# A nanobody against the strands of a Deefgea DUF2845 protein

The surface this nanobody covers on its target, a DUF2845 domain-containing protein from Deefgea, consists mostly of strands, with a few loop residues alongside. It offers exposed backbone for hydrogen bonding and a mixture of hydrophobic, polar and charged side chains. Every structure and outcome here is computed, and none is measured.

Target sequence: MKYRTTLLLACLASPVMAASIRCNQVLIDVGDSMGRVEQYCGSPTKAQQYKVPITYLDKHGHRRHGGKQEYTDWVYNFGPNRFMARLRFMSGEVTQIDELGYGY

Starting nanobody: QVQLQESGGGLVQPGGSLRLSCAASGFTFSDAIMYWVRQAPEKGLEWVSTILRGGSSAYYKDSVKGRFTVSRDNAKNTLYLQMNSLKPEDAAQYYCATFGDGDDNGMYRGQGTQVTVSS

In silico complex, binder last:
Amino acid sequence: MKYRTTLLLACLASPVMAASIRCNQVLIDVGDSMGRVEQYCGSPTKAQQYKVPITYLDKHGHRRHGGKQEYTDWVYNFGPNRFMARLRFMSGEVTQIDELGYGY
Amino acid sequence: QVQLQESGGGLVQPGGSLRLSCAASGFTFSDAIMYWVRQAPEKGLEWVSTILRGGSSAYYKDSVKGRFTVSRDNAKNTLYLQMNSLKPEDAAQYYCATFGDGDDNGMYRGQGTQVTVSS
Repeated sequence: MKYRTTLLLACLASPVMAASIRCNQVLIDVGDSMGRVEQYCGSPTKAQQYKVPITYLDKHGHRRHGGKQEYTDWVYNFGPNRFMARLRFMSGEVTQIDELGYGY
Repeated sequence: QVQLQESGGGLVQPGGSLRLSCAASGFTFSDAIMYWVRQAPEKGLEWVSTILRGGSSAYYKDSVKGRFTVSRDNAKNTLYLQMNSLKPEDAAQYYCATFGDGDDNGMYRGQGTQVTVSS
């Protein structure tokens, strides 16, 4: 079964996008550095780096590839009474935060 | 299929302004989180801005805060980037972007539009 919902390019619902998470009384926002996240949220429960293809359509309608983009996901498990969070980084900055349901 | 087309780039003096547009089709734009990214020669893509589906939550790289404003018009399937107080370090190819779905997390962008800042 696919885990991906057509979040960006289709009409299906996806995990709840959050603008921020709270770590030790500090809000961590989209745009924050990896260093700041680690300082206040600590080491992630899981870290994974991705290399994904970049696709675009040229002015003639032909699909082209623009190389690859690296990004890093950090997942935080804050325990059973709080939602887990996934923070996506590009070039060391948070570009997206997702809530992943209760932790363990 | 995702189609994104950037426009509005050009040559501007330091301190000048430009407004970029991104026309989107082939997906439900109003459901998508949209990004502006840029690429200078010999460098990878650099994140510039994120805007959430509703358009009221927008985020910026520190070096452009207060100078750039991202917005979206979901009725027109168009993303915008207003760039003020441009600096030589802002010169780059600018792309609007979104991530795909399915079995991969690929990035989709347009051809880009060139912003050149010269003194």

Numbering runs sequentially along each chain and follows no antibody scheme. At the start, binder M107 and R109 pair their backbones with the target strand around P53 and T55, while binder F99 rests on target Y71. Binder W47, T50 and Y59 cover a patch that includes target V30 and T95, and binder K61 forms a salt bridge with target E93. Each design is compared with the reference, meaning the best design so far.

## CDR2 and CDR3 at the margin of the interface

Per the model, binding after R53S moves sharply downward. In the reference, this CDR2 arginine only grazes target M17, yet with serine the nanobody cannot be placed reliably. The mutation removes both length and positive charge, but so slight a contact does not explain so large a loss.

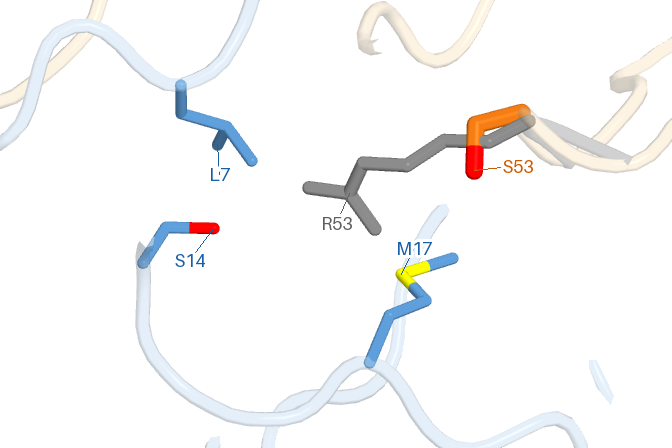
R53S laid onto the reference pose, with the old side chain gray, the new one orange, and target L7, S14 and M17 blue. Here and below, any dashes link polar atoms that lie close in one sampled model; only those that persist from model to model count as bonds in the text.

What G102D does to predicted binding is reduce it. This CDR3 glycine has no lasting target contact, and the aspartate design has no dependable binding mode. Glycine allows backbone angles that other residues resist, so the cost may lie in loop shape, or else in adding charge to an already acidic loop.

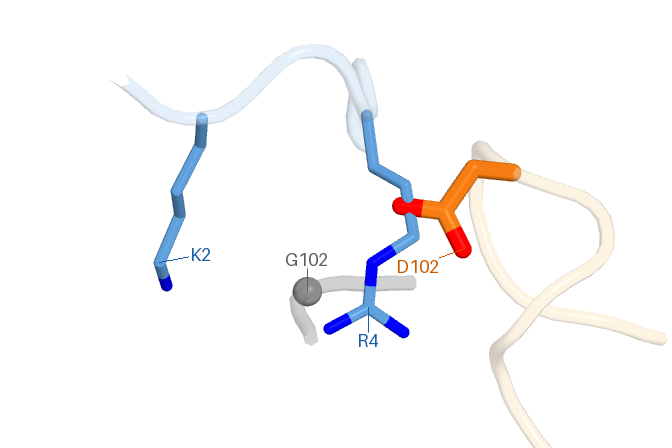
G102D laid onto the reference pose, with target K2 and R4.

## Across the three CDRs

Carrying I33S, the binder forms a predicted interaction that roughly matches that of the reference. Isoleucine at this CDR1 position lies against target M17, and the smaller, polar serine keeps that contact. Isoleucine's extra bulk apparently contributes little here, and the mutation is not carried forward.

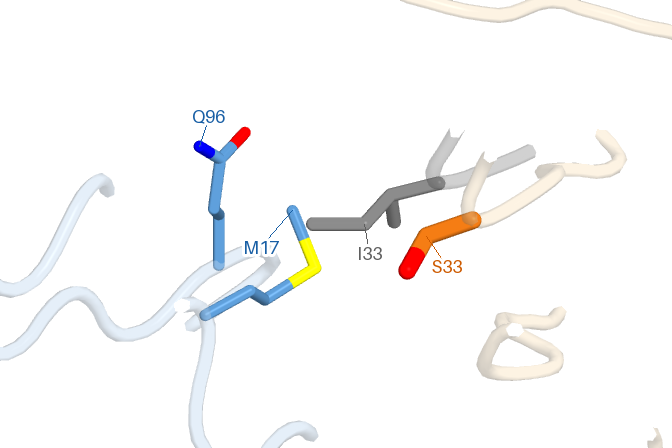
I33S, with target M17 and Q96.

For G100L, the model expects binding to fall. This CDR3 glycine makes no consistent target contact, and with leucine the complex becomes uncertain. The loop may need flexibility or lack room for a side chain, though the contacts cannot tell us which.

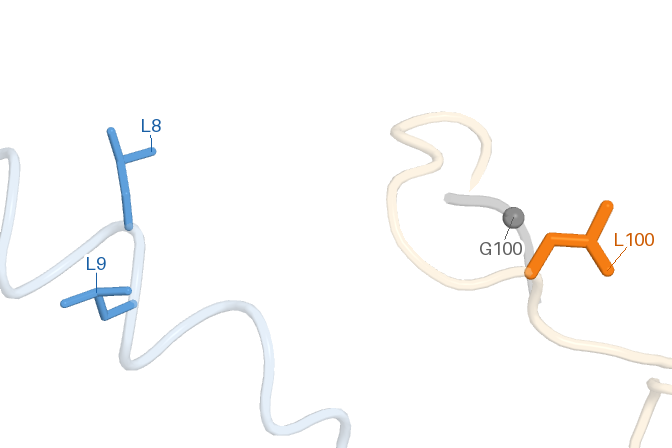
G100L, with target L8 and L9.

The call for Y59R is that predicted binding stays about flat. The CDR2 tyrosine sits against target A19 and V30. Arginine keeps V30, gives up A19 and forms a salt bridge with target D29, while binder Y35 gains contact with target T95. The charge pair plausibly just offsets the lost aromatic packing, and the reference keeps its tyrosine.

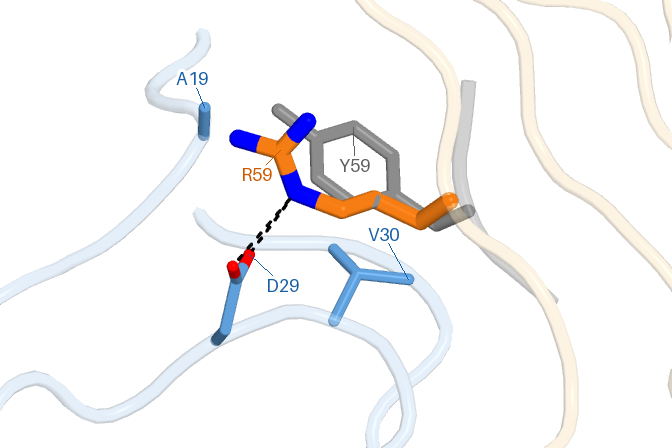
Y59R, with target A19, D29 and V30.

Modelling F27L suggests poorer binding. This CDR1 phenylalanine has no steady partner on the target, but leucine leaves the nanobody's placement in doubt. An aromatic ring here often supports CDR1 from within, so the effect may be indirect.

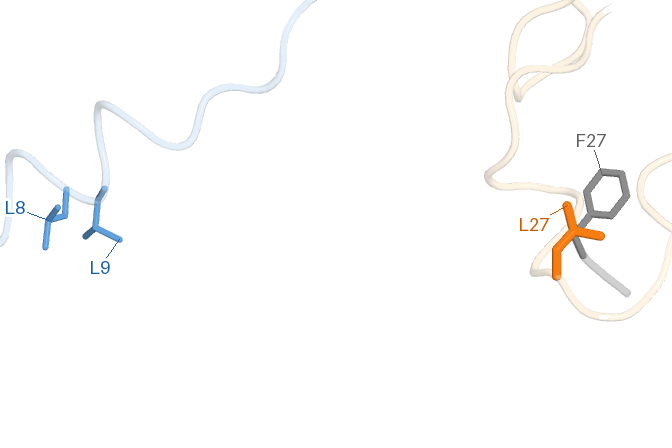
F27L, with target L8 and L9.

Per the model, binding after A32I moves neither up nor down appreciably. Neither residue at this CDR1 position holds a target contact, although the nanobody shifts and its F99 picks up target M90. That added hydrophobic contact brings no evident net benefit, so alanine stays.

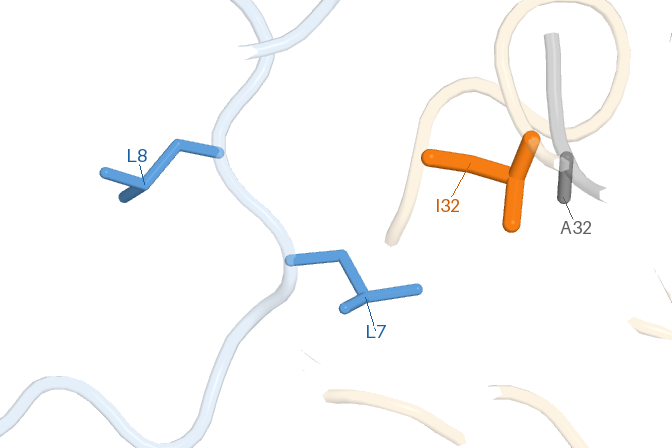
A32I, with target L7 and L8.

The predicted effect of F99S is to reduce binding. The CDR3 phenylalanine leans on target Y71, whereas the serine design finds no convincing fit. A small hydroxyl group cannot replace a broad aromatic face, which probably accounts for the loss.

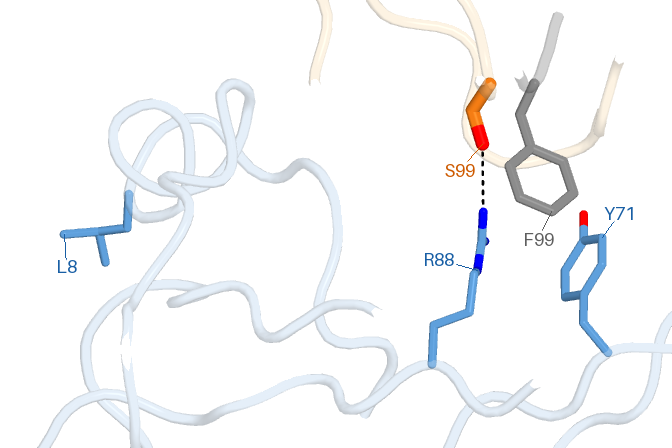
F99S, with target L8, Y71 and R88.

Carrying R53V, the binder is predicted to interact far more weakly than the reference. Arginine's glancing contact with target M17 again gives way to a poorly defined complex. Since hydrophobic valine and polar serine both fare badly, arginine's reach or charge may matter in a way the contacts do not reveal.

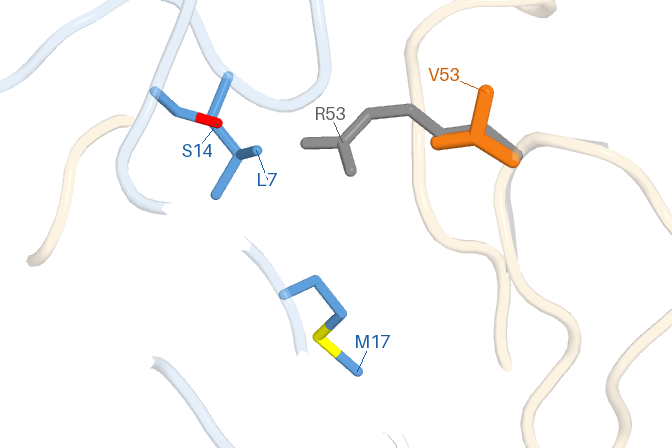
R53V laid onto the reference pose, with target L7, S14 and M17.

## CDR3 and the paired target strand

For T98D, the model expects binding to fall steeply. This threonine at the base of CDR3 has no regular target contact, and with aspartate no trustworthy arrangement emerges. Replacing a strand-favoring residue with a charged one could disturb the footing of the loop, including neighboring F99.

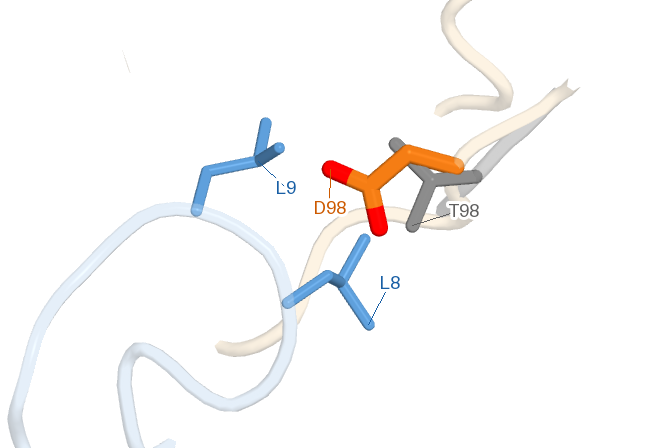
T98D laid onto the reference pose, with target L8 and L9.

The prediction for Y108R is that binding is far down. The CDR3 tyrosine lies against target T55, between the two binder residues that pair with the target backbone. With arginine, the model cannot settle on a complex. A flexible, charged chain may be a poor substitute for a ring that supports this pairing.

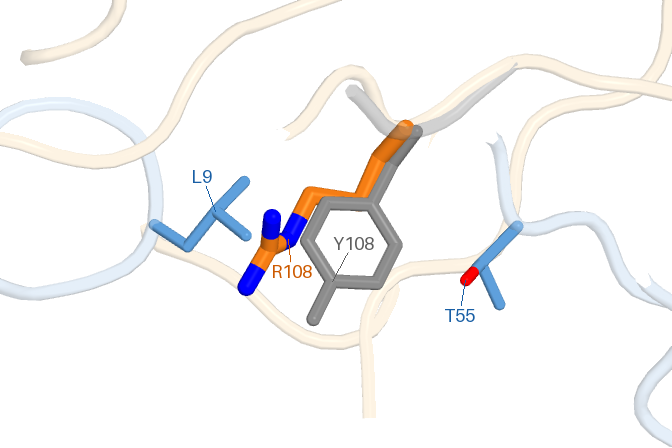
Y108R laid onto the reference pose, with target L9 and T55.

Modelling D104Q suggests essentially unchanged binding. Neither aspartate nor glutamine engages the target consistently, so this particular CDR3 charge seems dispensable. The mutation is not retained.

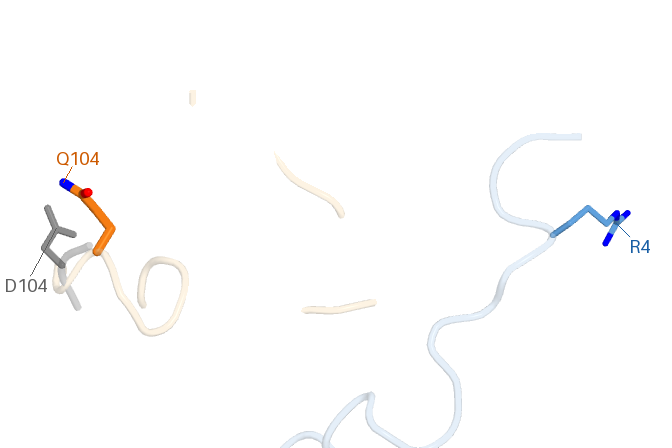
D104Q, with target R4.

After N105W, computed binding moves a long way downward. The CDR3 asparagine just brushes target V52 and Y71, and the tryptophan design cannot be positioned with any assurance. Light contact need not mean there is a cavity to fill, and the large ring may crowd the strand or distort the loop.

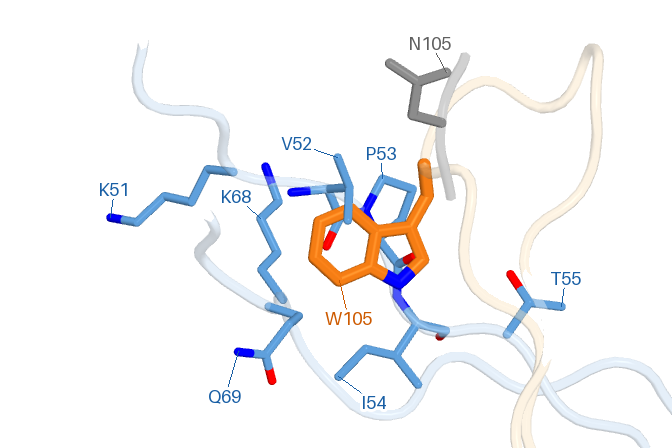
N105W laid onto the reference pose, with target K51 through T55, K68 and Q69.

## The patch around target T95 and Q96

What T50I does to predicted binding is improve it, and this design becomes the reference. The CDR2 threonine hydrogen-bonds to the backbone of target T95, while isoleucine packs against that residue instead. Binder W47 gains a hydrogen bond to target E93 and leaves target V30, and binder L45 loses target Q69. Isoleucine keeps threonine's branched shape but adds nonpolar surface, which may suit this spot better than a hydroxyl that must shed water to bond. The surrounding rearrangement may also contribute.

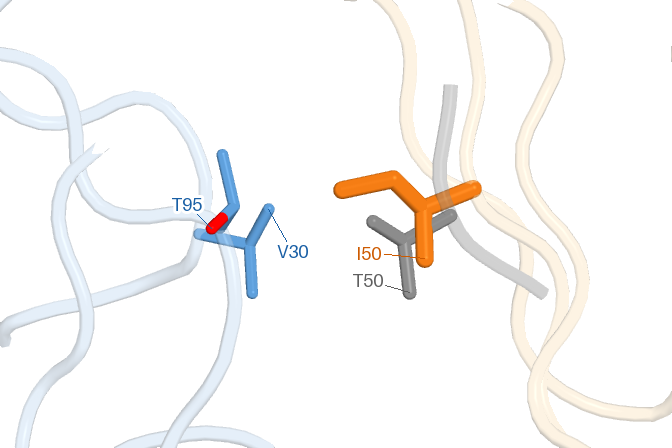
T50I, with target V30 and T95.

Carrying Y35N, the binder forms a much weaker predicted interaction than the T50I reference. The CDR1 tyrosine hydrogen-bonds to target Q96, and with asparagine the binding geometry is unresolved. Asparagine can also form hydrogen bonds, but it probably lacks the reach and leaves the ring's space unfilled.

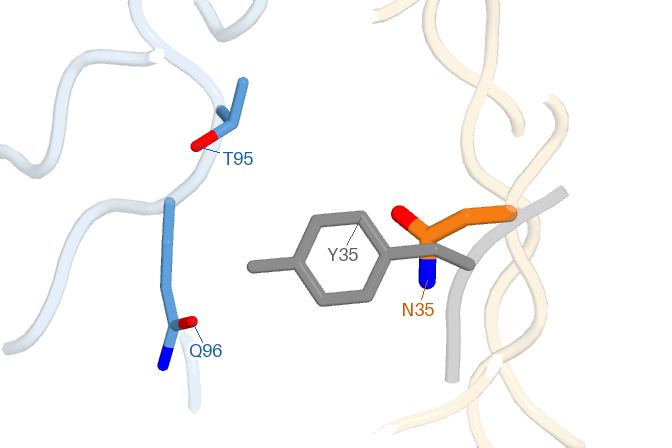
Y35N, with target T95 and Q96.

For I33L, added to T50I, the model expects binding to rise, and the mutation is kept. In the T50I reference, binder I33 rests on target Q96. Leucine touches both Q96 and target M17, although binder Y35 loses its hydrogen bond to Q96. Since serine makes little difference in the starting design, the gain probably reflects how leucine's shape spans both partners more than hydrophobicity alone.

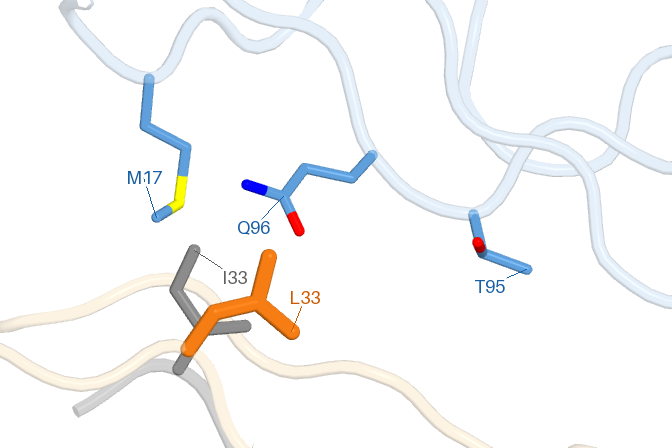
I33L, with target M17, T95 and Q96.

## The whole interface

The best design is I33L+T50I. Its predicted binding is far better than that of the starting nanobody, with moderate confidence in the modelled interface.

Final nanobody: QVQLQESGGGLVQPGGSLRLSCAASGFTFSDALMYWVRQAPEKGLEWVSIILRGGSSAYYKDSVKGRFTVSRDNAKNTLYLQMNSLKPEDAAQYYCATFGDGDDNGMYRGQGTQVTVSS

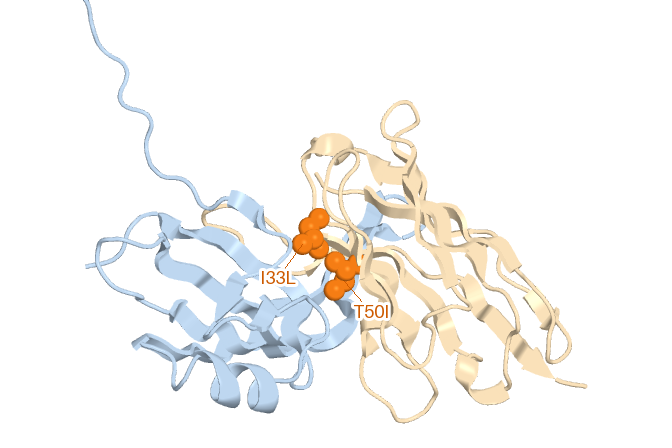
The final complex, with the target pale blue, the binder pale orange, and the I33L and T50I side chains as orange spheres.

The predictions favor a binder that pairs backbone with the target's P53–T55 stretch through its own M107 and R109. Aromatic side chains accompany that pairing, with binder Y108 on target T55 and binder F99 on target Y71 and M90. On the other patch they favor well-shaped aliphatic residues: isoleucine at binder position 50 against target T95, and leucine at 33 against target M17 and Q96. Binder W47 and K61 engage target E93, though neither is tested by mutation. Binder position 35 prefers tyrosine to asparagine, perhaps for its ring, since the best design does without its hydrogen bond.

The predictions argue against shortening binder R53, replacing its aromatics at 27, 35, 99 or 108, adding bulk at 100 or 105, and placing aspartate at 98 or 102. Several of these positions make little or no contact with the target, so a sparse contact pattern does not mean a residue is free to change.